# Mutating a minibinder against a DUF304 domain

The target is a DUF304 domain-containing protein from Chlorobiaceae.

Target sequence: MPLKFPKKKFIQNWLKAFMLSPGVLFPAGYLVLYFSINIYLNADFKNNLSQSVNRATGNTWQTSITSLRSGLVLDTVTLNHIELTRVRLLNDRVQNGSHTITINTIEIPIPSIQKLLYSPAERLSTTNALCEKILAEKRSAQ

Starting binder: SLLKEFFKLFKDYSEFYQKIIKEEIKEVKEENDEDNEFEYYMLQILYEFSKDSIEFAEYMLKILD

This is the structural model for those sequences.
């Protein structure tokens, strides 16, 4: 029999098997998990954290956090560029920006970051830990 | 940890996948009267890829222990 190239059906099945290989599927699944966590951190969690810091100052400071990021192995949270601006109300006028404290980066170990997606207790515990860390950094910068 | 469980699943799937590829290789050898060298080599690529996946998962689980 003459030497044959593989049939088109074999090549199609081989490509399907390659796309289903563990070396393709598992990196893809990890990337989906990683980006899902980072999207969540920068949506609801960031806003709740900012408000918790504001309330802890008696609403005399306004908190702005540029972004949150998880570590690549999903075991830390990094807060980037935190601005705390004093808000004053004087006779119905608001004067912002007269005093601003900037914190470049805070990194805190958070084991099992994925629990933030489904556990209210972990969200509260993590928010409180981050809030206390931000306020400690604020005091150090004053 | 999440990462440890991830690599446990990765290893289990890699071993299952390798078993499937090994059976496919065996079938190609048994049906082959001579001219299936390309099919055999293409399947060997998938087999070696799965073997590397198992070795990597074992290494990562050892580190994460």
């Amino acid at each position: 029999m003459p030497l044959k190239f593989p049939k088109k059906k074999f090549i199609q099945n081989w490509l399907k098997a390659f796309m289903l290989s563990p070396g393709v599927l598992f990196p893809a699944g990890y990337l989906v998990l990683y980006f899902s966590i980072n999207i969540y951190l920068n949506a609801d969690f960031k806003n709740n954290l900012s408000q918790s810091v504001n309330r802890a100052t008696g609403n005399t400071w306004q908190t702005s956090i540029t972004s949150l990021r998880s570590g690549l192995v999903l075991d830390t949270v990094t807060l980037n560029h935190i601005e705390l601006t004093r808000v004053r109300l004087l006779n119905d006028r608001v004067q912002n920006g007269s005093h601003t404290i900037t914190i470049n980066t805070i990194e805190i170990p958070i084991p099992s970051i994925q629990k933030l997606l489904y556990s209210p207790a972990e969200r509260l515990s993590t928010t409180n830990a981050l809030c206390e860390k931000i306020l400690a950094e604020k005091r150090s910068a004053q | 940890s999440l990462l440890k469980e991830f690599f446990k699943l990765f290893k289990d799937y890699s071993e299952f996948y390798q078993k499937i590829i090994k059976e496919e290789i065996k079938e190609v050898k048994e049906e082959n009267d001579e001219d299936n060298e390309f099919e055999y080599y293409m399947l060997q690529i998938l087999y070696e890829f799965s073997k590397d996946s198992i070795e990597f998962a074992e290494y990562m689980l050892k580190i994460l222990d």

All structures and binding outcomes here are computational predictions, and none has been measured.

## Around the target's F10 and F26

Round 1 makes E39→Q in the binder's second helix, and the predicted grip on the target neither tightens nor loosens. E39 lies against the target's P6 and F10, while glutamine keeps only F10. The two side chains are nearly the same shape, so the negative charge itself seems dispensable. The starting design remains the parent, the best design so far and the one on which the next mutation is made.

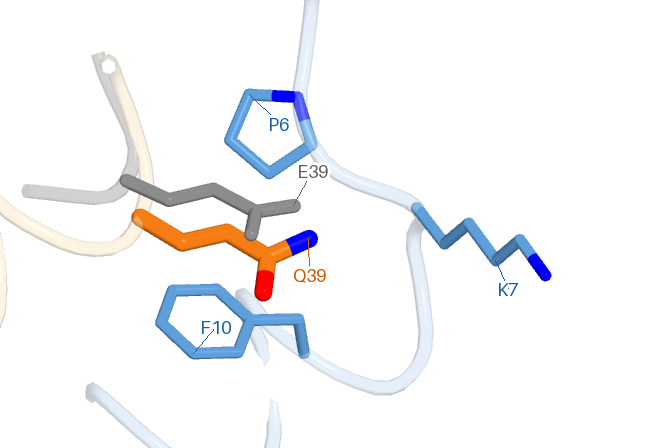
E39→Q near the target's P6, K7 and F10, with the old side chain in gray, the new one in orange and target residues in blue. Each close-up shows one of several predicted models, with close polar atoms joined by dashes; the text goes by what most predictions agree on, which may be fewer bonds.

Round 2 pairs F6→A in the first helix with D35→S in the second: a probable impairment of binding. The binder's F6 rests against the target's F26 and Y30, whereas alanine only grazes F26. D35 brushes the target's first few residues, and serine makes no lasting contact. Losing the ring is the likelier cause, though the pair cannot prove it. The parent stays.

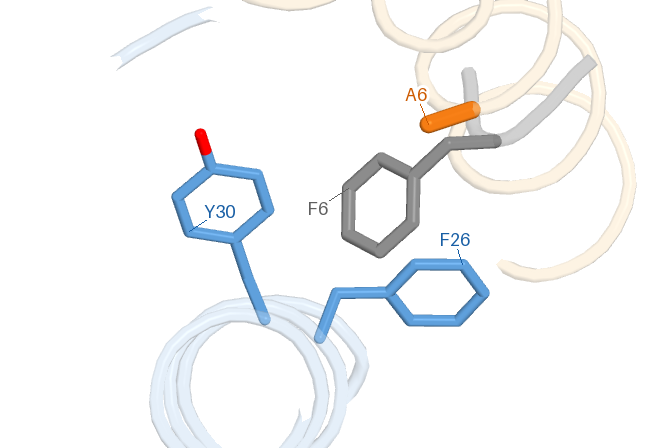
F6→A beside the target's F26 and Y30.

Round 3 makes F6→Y, following which predicted binding is enhanced. Tyrosine keeps the ring against the target's F26 and Y30 and adds a hydrogen bond to the backbone of F26. Elsewhere, the binder's F38 loses the target's F5, and E39 loses the target's P6. The gain plausibly comes from giving a hydroxyl a partner without giving up the aromatic packing. This design becomes the parent.

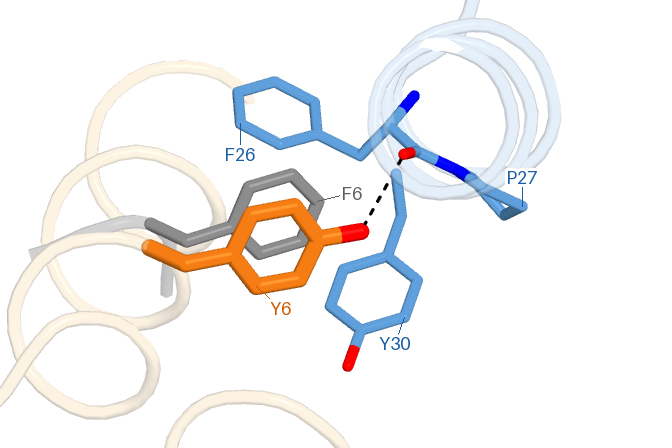
F6→Y with the target's F26, P27 and Y30.

## The target's P22 to Y30 stretch

Round 4 makes S53→H in the second helix, and there is reason to expect binding that is neither stronger nor weaker. Serine touches the target's P22. Histidine keeps that, reaches G23 and hydrogen-bonds to its backbone. However, the binder's F49 loses G23 and the binder's L3 loses the target's Y30, so gains and losses may cancel. S53 stays.

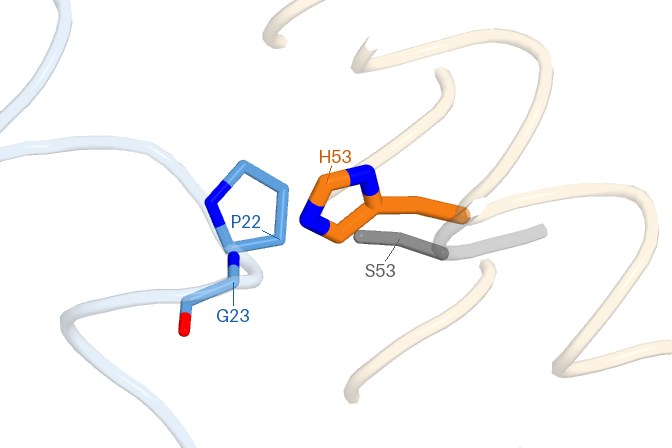
S53→H next to the target's P22 and G23.

Round 5 makes F10→V in the binder's first helix, and the calculations indicate that it disfavors complex formation. Phenylalanine spans the target's P22 and F26, but valine reaches only F26, and the binder's L3 again slips off the target's Y30. Valine is probably too short to cover both rings, and its β-branch is also less suited to a helix. The parent is kept.

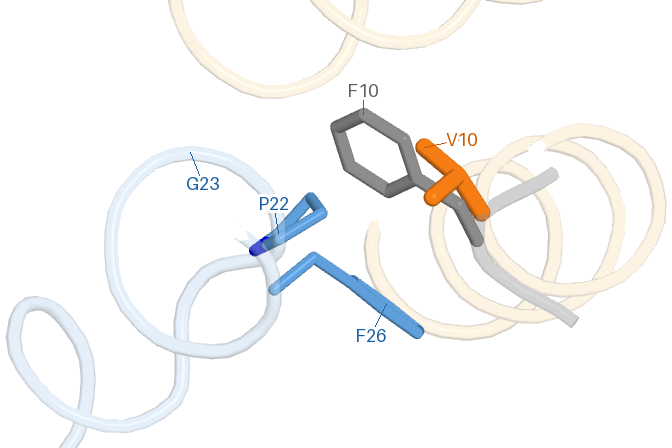
The binder's F10→V with the target's P22, G23 and F26.

Round 6 combines L3→A and S14→F in the first helix, and the predicted grip loosens sharply. In the parent, the binder's L3 meets the target's Y30 and V73, and S14 sits against the target's P22. The variant cannot be placed reliably on the target, so there are no new contacts to read. Alanine may strip away useful hydrophobic surface, or phenylalanine may crowd the proline. Neither mutation is kept.

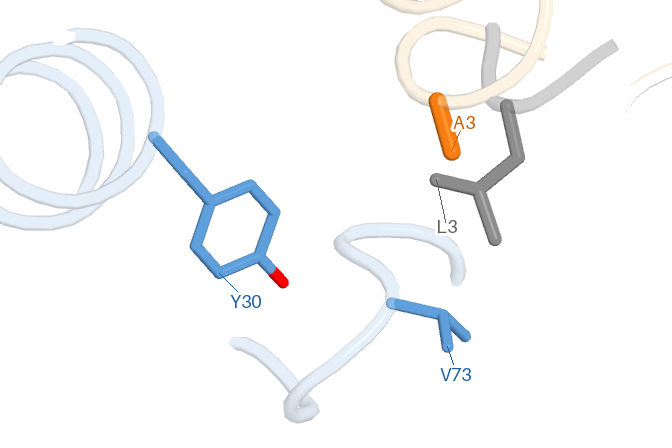
The binder's L3→A near the target's Y30 and V73.

Round 7 brings Y6→L together with E39→L: probably a severe impairment. The binder's Y6 supplies both the ring against the target's F26 and Y30 and the backbone hydrogen bond, while E39 leans on the target's F10. Again the modelled complex is too uncertain to interpret. Leucine cannot make the tyrosine's hydrogen bond, but it also removes a polar group at 39, and either change could matter. The parent stands.

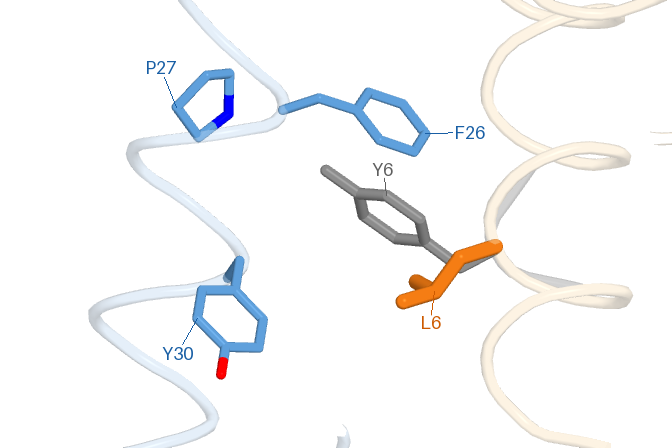
Y6→L with the target's F26, P27 and Y30.

## The target's F10, W14 and F18 face

Round 8 makes F38→V and L46→F in the second helix, after which predicted binding is greatly reduced. In this parent, F38 contacts the target's F10 and I11, and L46 nestles against the target's W14 and F18. No dependable binding arrangement emerges for the variant. One side chain shrinks and the other grows, and their effects cannot be separated. Both mutations are dropped.

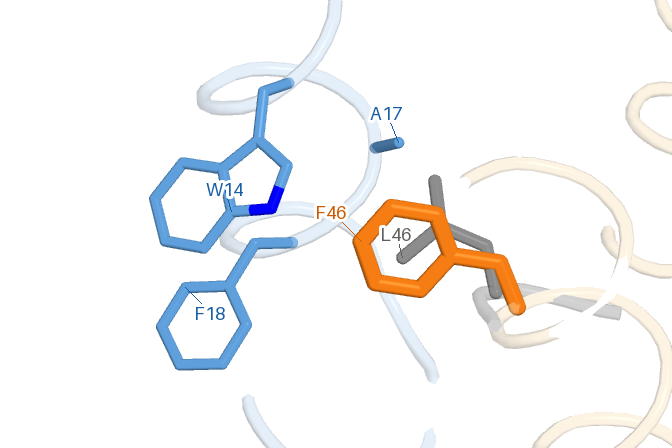
L46→F beside the target's W14, A17 and F18.

Round 9 makes L46→M alone, and binding is expected to be much weaker. Methionine retains the leucine's contacts with the target's W14 and F18 and even adds A17, so the contacts do not explain the loss. My inference is that this site depends on leucine's compact, branched shape, which a longer and more flexible chain does not reproduce. L46 stays.

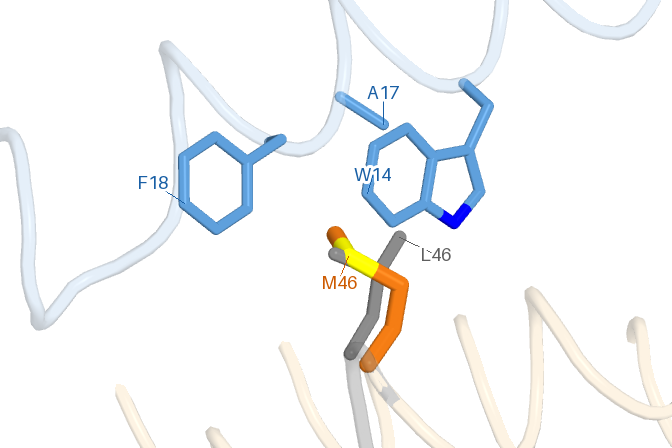
L46→M with the target's W14, A17 and F18.

Round 10 makes F49→S, one turn further along the same helix, and the calculations find it neutral toward complex formation. Phenylalanine lies across the target's F18, S21 and G23, while serine has no persistent contact with the target. It is surprising to lose a whole ring at no evident cost, and it suggests that F49 contributes less than its contacts imply. With nothing gained, the parent keeps F49.

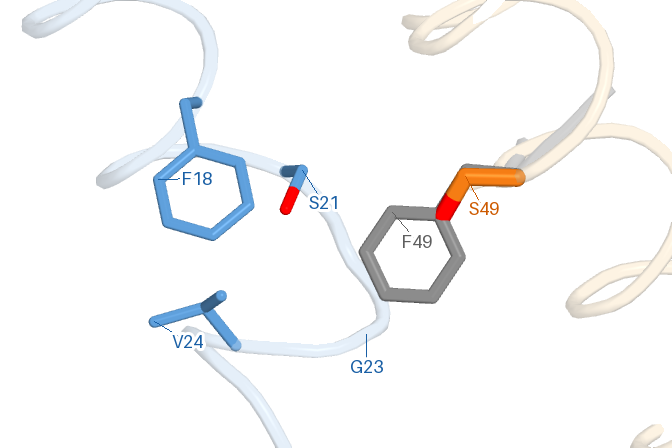
F49→S near the target's F18, S21, G23 and V24.

Round 11 makes E39→I, and the modelled grip loosens greatly. Both side chains touch the target's F10, so the local contact gives no explanation. The differences lie farther away: the binder's Y6 and S53 gain hydrogen bonds to the backbones of the target's Y30 and G23, respectively, while the binder's L2 and L3 lose the target's L74 and V73. Since glutamine is tolerated at 39, I suspect that a branched hydrophobe fits poorly there and shifts how the binder sits. E39 is retained.

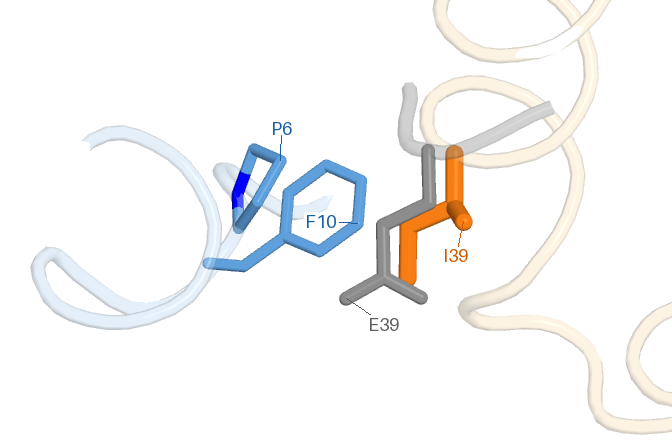
E39→I with the target's P6 and F10.

## The target's N-terminal loop and P22

Round 12 introduces L3→M and F38→M in the binder: a probable improvement in binding. M3 meets the target's Y30 and V73, just as leucine does. At 38 the partners change, from the target's F10 and I11 to its L3 and P6, and the binder's E39 regains the target's P6. A flexible methionine may follow this loop better than a rigid ring can, but neither mutation is tested alone, so the credit is shared. Both go into the new parent.

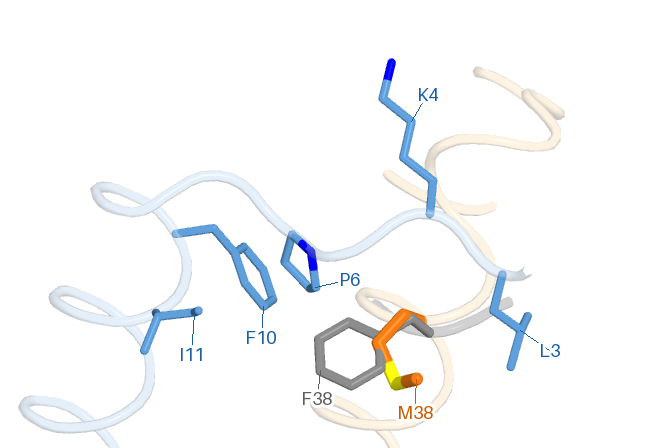
F38→M among the target's L3, K4, P6, F10 and I11.

Round 13 repeats S53→H on this parent, and predicted binding is essentially unaltered. As before, histidine keeps the serine's contact with the target's P22, adds G23 and a hydrogen bond to its backbone, and the binder's F49 lets go of G23. Seeing the same exchange in a different background suggests that an extra hydrogen bond here does not by itself help. Serine stays.

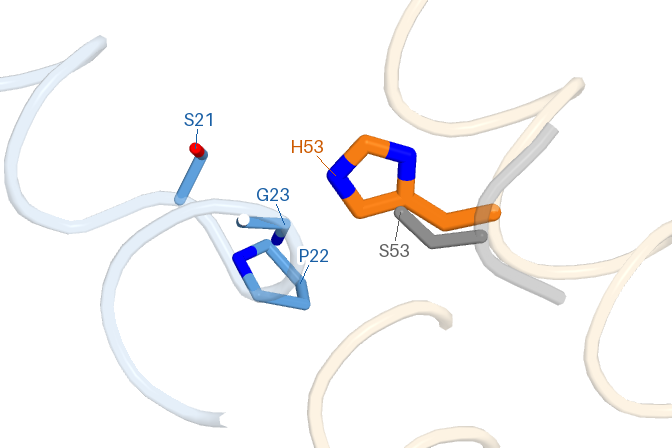
S53→H beside the target's S21, P22 and G23.

Round 14 couples L9→F in the first helix with E39→S, and there is reason to expect weaker binding. Position 9 touches the target's F26 with either side chain, so the ring finds no new partner. Serine at 39 keeps the target's F10 but loses P6. That loss alone is an incomplete explanation, because glutamine gives up P6 without penalty. Serine may be too small, or F9 too bulky. The parent is unchanged.

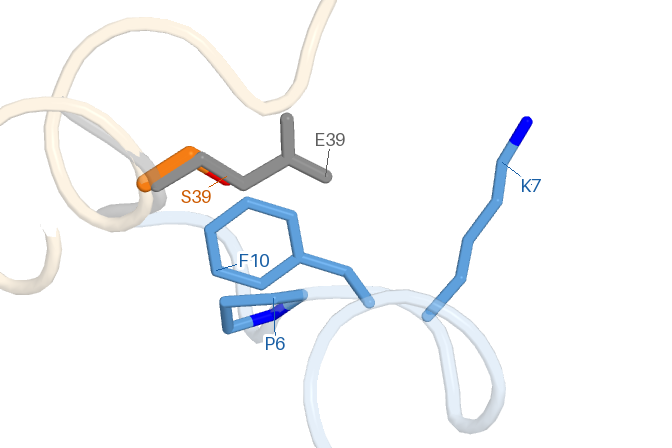
E39→S with the target's P6, K7 and F10.

## Along the target's surface from W14 to Q114

Round 15 makes L46→W and S53→I, which the calculations indicate strongly disfavor complex formation. The parent has L46 against the target's W14 and F18 and S53 against P22, but the variant gives no trustworthy model of the complex. Given the result with methionine at 46, tryptophan is the natural suspect, although isoleucine could also disturb the approach to P22. Neither is carried forward.

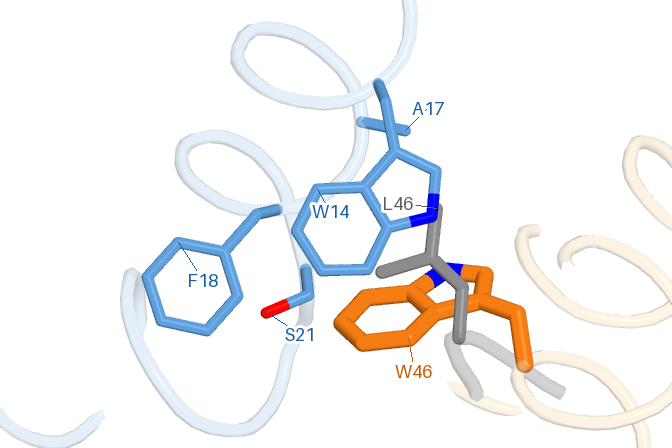
L46→W near the target's W14, A17, F18 and S21.

Round 16 makes L2→F and F10→Y in the binder's first helix, and the predicted grip tightens. L2 touches the target's L74 and Q114, and phenylalanine keeps both while extending to Y30 and L33. The binder's Y10 spans the target's P22 and F26 as phenylalanine does, and S53 picks up a hydrogen bond to the backbone of the target's G23. Broader hydrophobic coverage at position 2 is an attractive explanation, but the tyrosine may contribute too. Both mutations are kept.

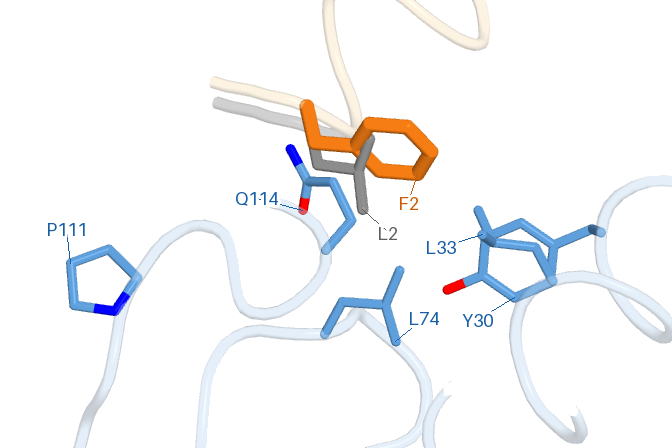
L2→F with the target's Y30, L33, L74, P111 and Q114.

## What the target wants from a binder

The best design is the one from round 16, carrying L2→F, L3→M, F6→Y, F10→Y and F38→M. It is predicted to bind far better than the start, with a confidently modelled interface.

Final binder: SFMKEYFKLYKDYSEFYQKIIKEEIKEVKEENDEDNEMEYYMLQILYEFSKDSIEFAEYMLKILD

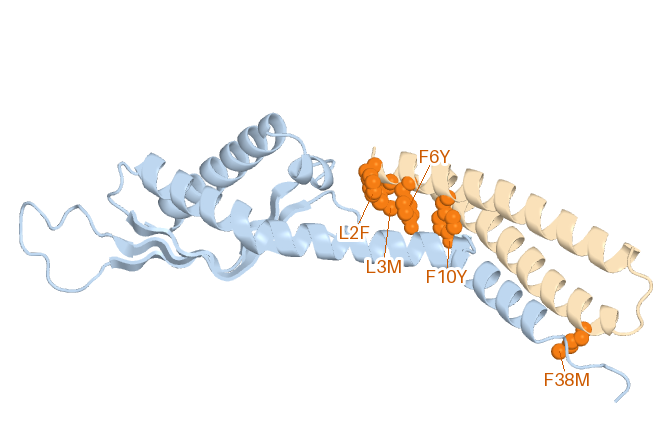
The whole final complex, with the target in pale blue, the binder in pale orange and side chains that differ from the start as orange spheres.

On the binder's first helix, the predictions favor aromatic side chains along the target's P22, F26 and Y30. The clearest case is tyrosine at 6, which combines ring packing with a backbone hydrogen bond. Position 10 appears to need a ring large enough to bridge the target's P22 and F26, and F2 and M3 cover the surface around its Y30, though each is supported only as half of a pair. The binder's Y13 and Y17 hydrogen-bond to the backbones of the target's L20 and A17 from start to finish, but their importance is untested.

On the second helix, the predictions favor leucine at 46 against the target's W14 and F18, and a long polar side chain, glutamate or glutamine, at 39. Methionine suits 38, facing the target's N-terminal loop, at least in company with M3. The binder's M42 and L43 lie against the target's F10, and D35 forms a salt bridge with the target's K4 in the final model, though none of these is probed alone. Positions 49 and 53 look more forgiving, accepting serine and histidine, respectively.

The predictions argue against shrinking the binder's rings at 6 and 10, putting a branched hydrophobe at 39, or replacing L46, even with something as similar as methionine. Added contacts do not guarantee better predicted binding, and on this target the fit of each side chain seems to count for more.